# Editing a nanobody against an archaeal DUF134 protein

The target is a DUF134 domain-containing protein from Archaea, possibly one domain of a longer chain.

Target sequence: MRIVENLPGSFLFGPLNVPPGRLEFLELGLGQVEALRLCDIEGLTQEEAAERLGISRRTLWTDLKEARSRVARALTEGLGIRIVSNGLEYKKE

Starting nanobody: EVQLVESGGGLVQAGESLRLSCAASGSSGILLLAGWYRQPPGKQREGVAAIILDRIIYYAESVKGRFAISKANAKNTVYLQMNSLRPEDTAVYYCKVLQGRGEYWGQGTQVTVSS

Here is the predicted structure of the unmutated complex.
């Protein structure tokens, strides 16, 4: 199925001294950003965070592992992070 | 499964105000995004305003300073206050939320602004 939609925007993070057009970006979904906040800032267990997010504990574990890896990679390799509204790519076909 | 119902649309004169409401039901977790989109006649749907992660508020440039988005968590309802309306604000307005891995849309409410 093809979906064409204008989103209300995305958030970009990255080294401030590199123009965004020269950065490679890793993506994080809003659910992954919130998982990081709930677990790594607020200190919730993964079970508690999964309940808050309305997802399975397995999905939370996967999202959190991926999010942590992408943040660490962006920082250590000088990449940007693009935060997207639903964790899914919308593609024009 | 989240279901959304918009209300508050109608026909108004330019310069007047309307307040849209979007009642969400069936939500079982944090609303990662709660926002409003609109589809003007003959155009594609476009983002208007959103509350993201309950902390970040986005407005389209064309509505900044005239529209205000808010959310009443106890009522699970998202609002769009539309002031100083213009004919170009004429559109069907849709509520959207993201919860879990799901994207949910309302049925739409018509807003018509006459000059």
């Amino acid at each position: 199925m093809r979906i064409v939609e204008n989103l209300p925007g995305s958030f970009l993070f990255g080294p401030l001294n590199v123009p965004p057009g020269r950065l490679e970006f890793l993506e994080l979904g809003l659910g992954q950003v919130e998982a990081l906040r709930l677990c790594d800032i607020e200190g919730l267990t993964q079970e508690e965070a999964a309940e808050r997010l309305g997802i399975s504990r397995r999905t939370l574990w996967t999202d959190l592992k991926e999010a942590r890896s992408r943040v660490a990679r962006a920082l250590t390799e000088g990449l940007g992070i693009r935060i997207v509204s639903n964790g899914l790519e919308y593609k024009k076909e | 499964e989240v279901q959304l119902v918009e209300s508050g649309g109608g026909l108004v004169q330019a310069g007047e105000s309307l307040r849209l409401s979007c009642a969400a039901s069936g939500s079982s977790g944090i609303l990662l995004l709660a926002g409003w989109y609109r589809q003007p006649p003959g155009k594609q749907r476009e983002g208007v305003a959103a509350i993201i992660l309950d902390r970040i508020i986005y407005y389209a440039e064309s509505v900044k300073g005239r529209f205000a988005i808010s959310k009443a968590n106890a009522k699970n309802t998202v609002y769009l206050q539309m002031n100083s309306l213009r004919p170009e604000d004429t559109a069907v307005y849709y509520c959207k939320v993201l919860q879990g891995r799901g994207e949910y849309w309302g049925q739409g409410t018509q807003v018509t602004v006459s000059s």

The site combines a helical face bearing Leu30, Val33 and Glu34 with a stretch from Arg52 to Asp63 and an exposed strand residue, Phe11. Both chains are numbered sequentially, without antibody conventions. All structures and binding effects here, however plausible, are computed rather than measured. Each design is built from and compared with the current lead, initially the starting nanobody.

## L53K and E103K

This pair is predicted to be very harmful. Binder Leu53, in CDR2, originally lies against target Leu30, Val33 and Glu34, while CDR3's Glu103 sits near the like-charged target Glu5. The variant cannot be placed reliably, so the cause is unclear, though lysine may suit the greasy patch poorly.

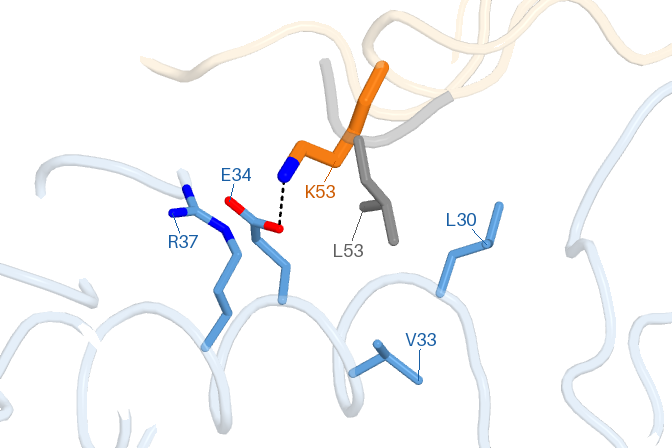
L53K beside target Leu30, Val33, Glu34 and Arg37, with the old side chain gray, the new one orange and the target blue. The close-ups each come from a single predicted structure, whose polar contacts are dashed; the text follows the consensus of the predictions, so the two can differ.

## I52L, R55D and Y58I

These CDR2 edits are also predicted to be very harmful. In the lead, Ile52 meets target Leu30, Tyr58 meets target Pro8, and Arg55 forms a salt bridge with target Glu34. Aspartate might repel that glutamate, but no dependable arrangement emerges to check this.

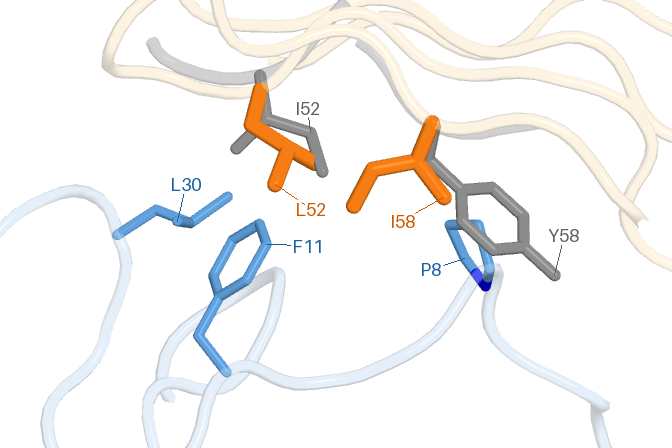
Y58I and I52L, overlaid on the earlier pose, with target Pro8, Phe11 and Leu30.

## I56P and L98V

The predicted effect is strongly harmful. Binder Ile56 had rested against target Phe11, and binder Leu98 against target Ser85 and Asn86. Proline restricts the backbone and valine shortens the reach, but the variant's placement is too uncertain to implicate either.

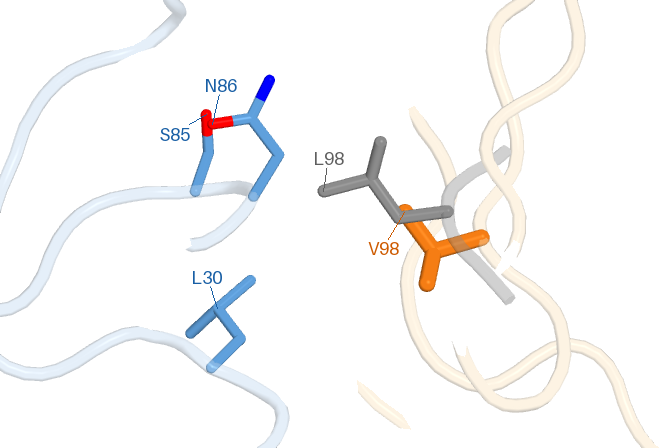
L98V, overlaid on the earlier pose, with target Leu30, Ser85 and Asn86.

## I30V, I52V and R101Y

Together these are predicted to be harmful. In CDR1, Val30 keeps the backbone hydrogen bond to target Arg52 but trades target Glu34 for Leu53. Binder Val52 still reaches target Leu30. In CDR3, Tyr101 replaces a salt bridge to target Asp63 with a hydrogen bond, possibly a weaker anchor.

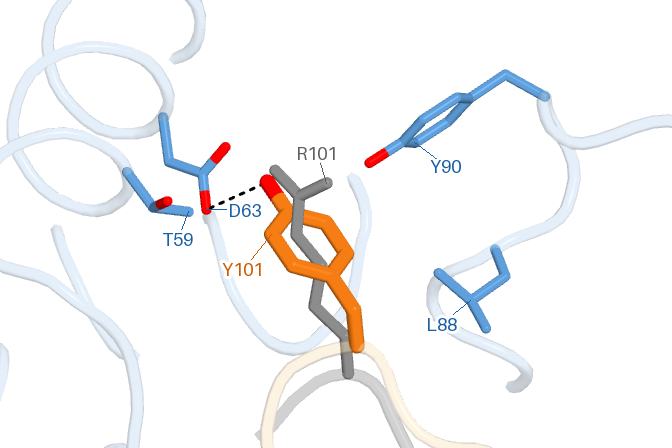
R101Y with target Thr59, Asp63, Leu88 and Tyr90.

## I56W and G100R

This design is predicted to be helpful and becomes the current lead. Binder Trp56 keeps target Phe11 and adds Val4, plausibly because its broad ring covers more nonpolar surface. Where Gly100 only grazed the target, Arg100 lies along target Ile55 and takes over the Asp63 salt bridge from binder Arg101. As the nanobody resettles, its Ile30 also gains target Leu38.

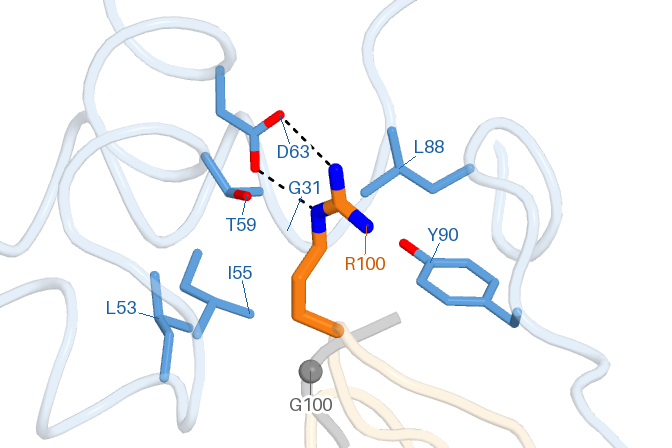
G100R with target residues including Ile55, Thr59 and Asp63.

## S28A and G102S

The prediction for this pair is very harmful. Binder Ser28 and Gly102 only brush the target, and neither replacement holds a contact. The damage may be indirect: the bridge to target Asp63 reverts from Arg100 to Arg101, and binder Ile30 loses target Leu38.

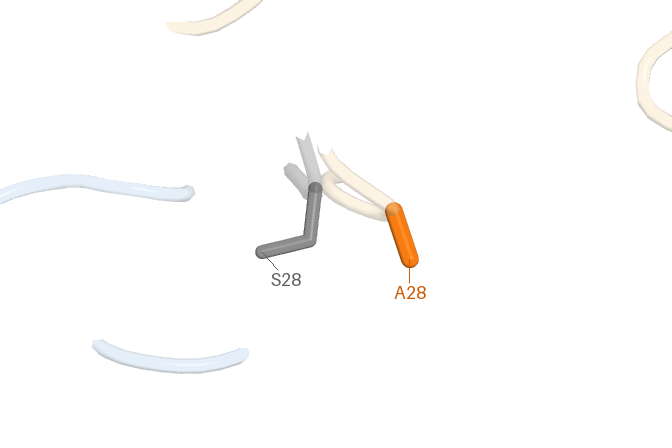
S28A, with no target residue near enough to draw.

## S28T and G102S

This version is predicted to be harmful, though less severely. Again neither new residue engages the target and the same contacts are lost, but binder Arg100 now hydrogen-bonds to the backbone of target Gly54. The shared loss of glycine's flexibility at 102 may rearrange CDR3, although that edit is never tested alone.

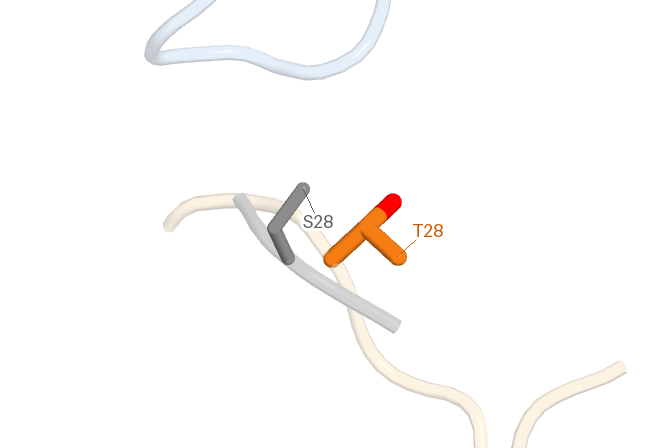
S28T, with no target residue near enough to draw.

## G29A and A34L

These CDR1 edits are predicted to be helpful, and both carry forward. Like the glycine before it, binder Ala29 only skims target Arg52, Leu53 and Gly54, while position 34 stays out of steady contact. The nanobody moves and sheds contacts with target Asn6 and Pro8, so the interface does not explain the gain.

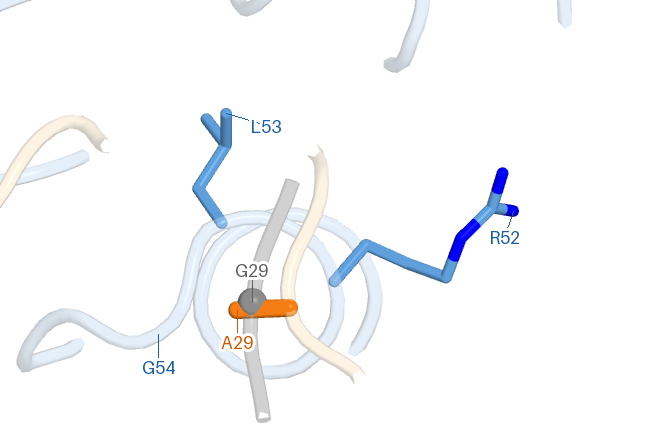
G29A beside target Arg52, Leu53 and Gly54.

## L53H and R100V

A strongly harmful effect is predicted here. Binder His53 retains target Leu30 and Val33 and adds a hydrogen bond to the Leu30 backbone. Val100 touches target Leu53 and Ile55 but cannot pair with Asp63, a likely cost. The bridge from binder Arg55 to target Glu34 also disappears.

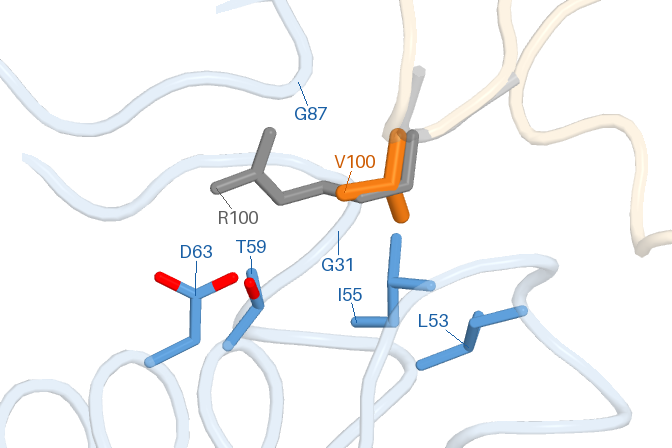
R100V with target residues including Leu53, Ile55 and Asp63.

## I30F and L32V

Although both stay hydrophobic, these edits are predicted to be very harmful. Binder Phe30 keeps its backbone bond but loses target Leu38. The shorter Val32 holds target Leu30 while losing Gly31 and Glu34. Shape appears to matter against this helix.

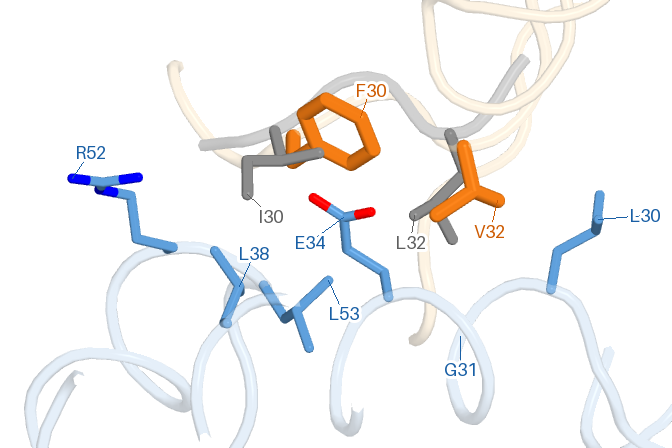
I30F and L32V with target Leu30, Gly31, Glu34, Leu38, Arg52 and Leu53.

## A29V, L53K and R101G

This trio is predicted to be very harmful. Binder Val29 presses more closely against target Leu53 and Gly54, while Gly101 gives up arginine's contact with Gly54. Binder Lys53 leaves target Leu30 and Val33 to bridge to Glu34, which binder Arg55 releases. Swapping one bridge for another may not repay the lost hydrophobic contact.

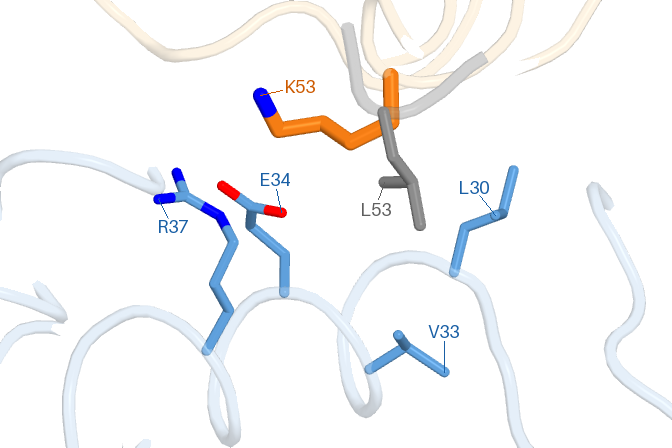
L53K with target Leu30, Val33, Glu34 and Arg37.

## L32F and Y58W

Enlarging these side chains is predicted to be harmful. Binder Phe32 adds target Leu53 to its partners, and Trp58 adds target Phe11 to Pro8 and Gly9. Yet binder Ile30 loses target Glu34, so the extra bulk may disturb a neighbor's fit.

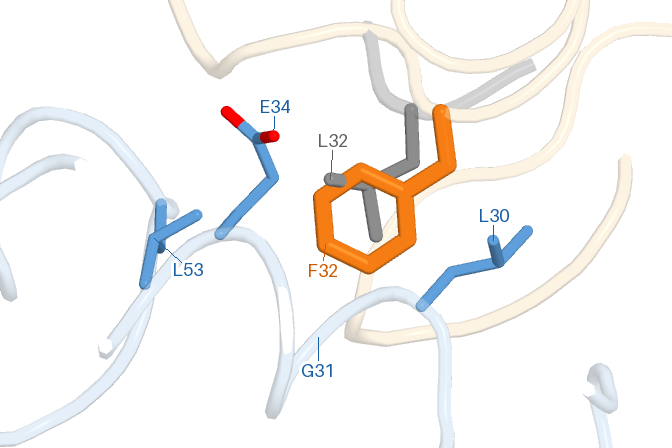
L32F with target Leu30, Gly31, Glu34 and Leu53.

## R55H, Y58I and Q99I

The combination is predicted to be helpful, making it the current lead. Binder His55 gives up the bridge to target Glu34 but also escapes the like-charged Arg37. Ile58 keeps target Pro8 and trades Gly9 for the greasier Leu7 and Phe11, while position 99 remains disengaged.

The nanobody also repositions. Framework Arg45 now meets target Met1 and shares a backbone hydrogen bond with Val4, and framework Gly47 bonds to target Asn6. This wider footprint may explain the gain, though no single edit can be credited.

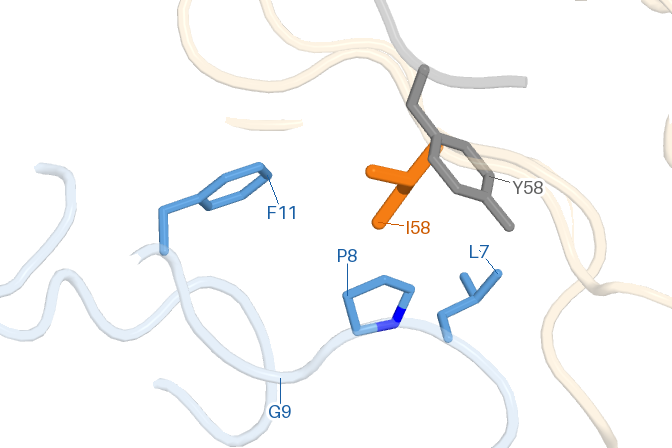
Y58I with target Leu7, Pro8, Gly9 and Phe11.

## Y59W and R100L

These edits are predicted to be very harmful. Binder position 59, in CDR2, stays peripheral with either ring. Leu100 contacts target Leu53 and Ile55 but, like valine earlier, forfeits the Asp63 bridge, suggesting that hydrophobic contact cannot replace it.

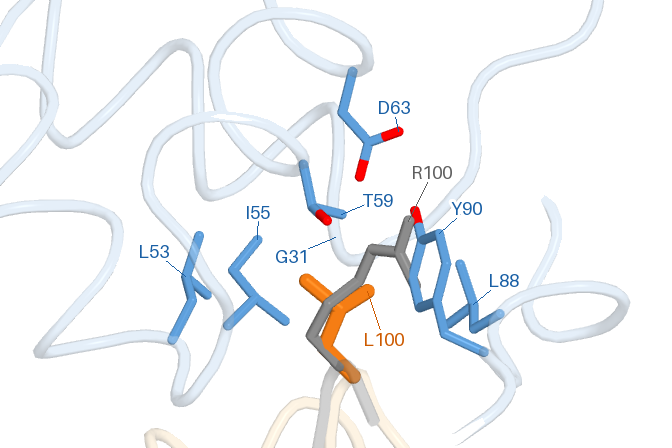
R100L with target residues including Leu53, Ile55 and Asp63.

## I30E, L98I and R100Y

The predicted result is harmful. Binder Glu30 loses target Leu38 and brings negative charge near target Glu34, while Ile98 lets go of target Leu88. Tyr100 spreads across a wider patch and hydrogen-bonds to target Asp63, perhaps partly compensating for the missing salt bridge.

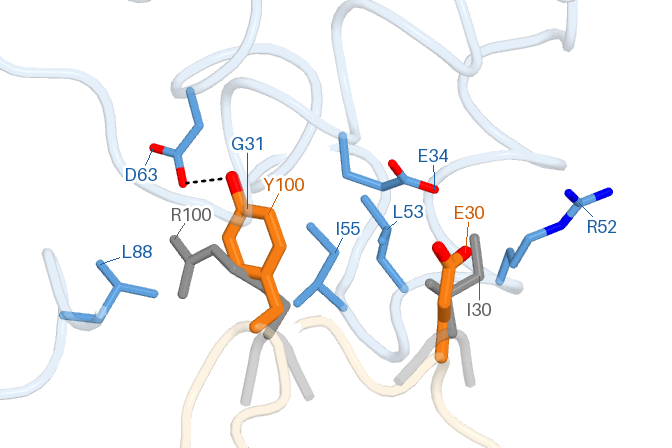
R100Y and I30E with target residues including Glu34, Arg52, Ile55 and Asp63.

## I58R, R100P and R101Y

This design is predicted to be strongly harmful. Binder Arg58 loses target Leu7, and Tyr101 adds target Ile55. Pro100 gains a backbone bond with target Leu88 but abandons Asp63. Binder Ile30 also loses target Leu38 and its bond to Arg52, so both CDR1 and CDR3 appear less well anchored.

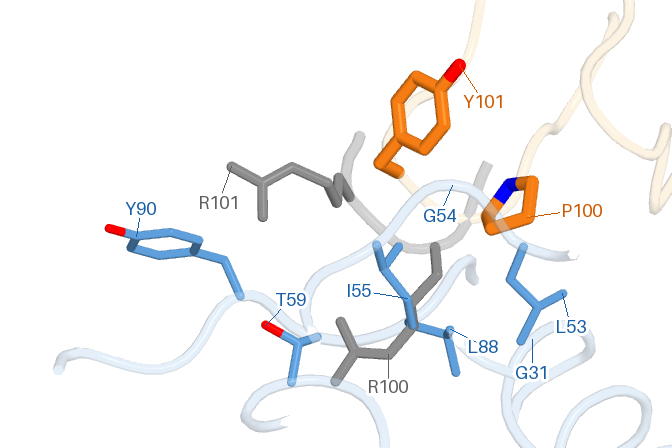
R100P and R101Y with target residues including Leu53, Gly54, Ile55 and Leu88.

## S28R, L32W and L53F

These larger residues are predicted to be very harmful. Binder Arg28 finds no partner. Trp32 bonds to the backbone of target Leu53 but leaves Leu30 and Glu34, while binder Phe53 gains Gly31, Glu34 and Leu53 on the target and loses Val33. Binder Ile30 comes away from target Glu34, Leu38 and its Arg52 bond, which suggests crowding.

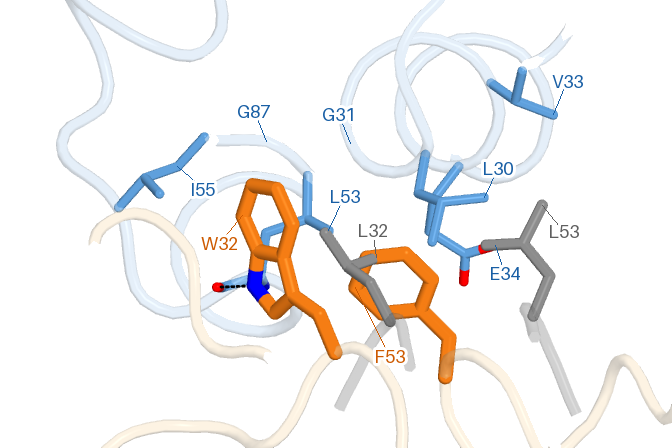
L32W and L53F with target residues including Leu30, Gly31, Val33, Glu34 and Leu53.

## What this target wants from a binder

The best design carries G29A, A34L, R55H, I56W, Y58I, Q99I and G100R. It is predicted to be a large improvement on the start, with a confidently modelled interface.

Final nanobody: EVQLVESGGGLVQAGESLRLSCAASGSSAILLLLGWYRQPPGKQREGVAAIILDHWIIYAESVKGRFAISKANAKNTVYLQMNSLRPEDTAVYYCKVLIRRGEYWGQGTQVTVSS

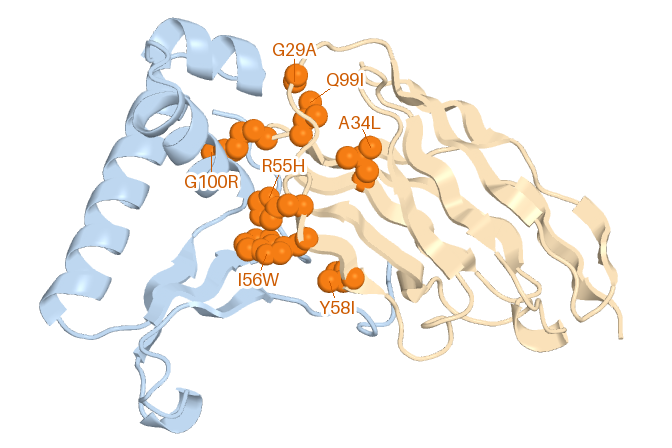
The final complex, with the target pale blue, the binder pale orange and the changed side chains as orange spheres.

Against the target's helical face, the predictions favor medium-sized aliphatic side chains: binder Ile30, Leu32, Ile52 and Leu53, with Ile30 also bonding to the Arg52 backbone. Around target Phe11 they favor hydrophobic cover from Trp56 and Ile58. In CDR3 they favor Arg100, whose long chain lies along target Ile55 while its charged tip pairs with Asp63, and Leu98 against target Leu88. Framework Tyr37, Arg45, Gly47 and Trp105 hold the target's N-terminal segment, whereas a salt bridge to target Glu34 appears dispensable.

Because the edits come in groups, the warnings are inferences. The predictions disfavor rings or charges at binder positions 30 and 53, resizing Leu32, uncharged replacements for Arg100, and changing Ser28 and Gly102 together. They also disfavor extra bulk that gains contacts while dislodging Ile30.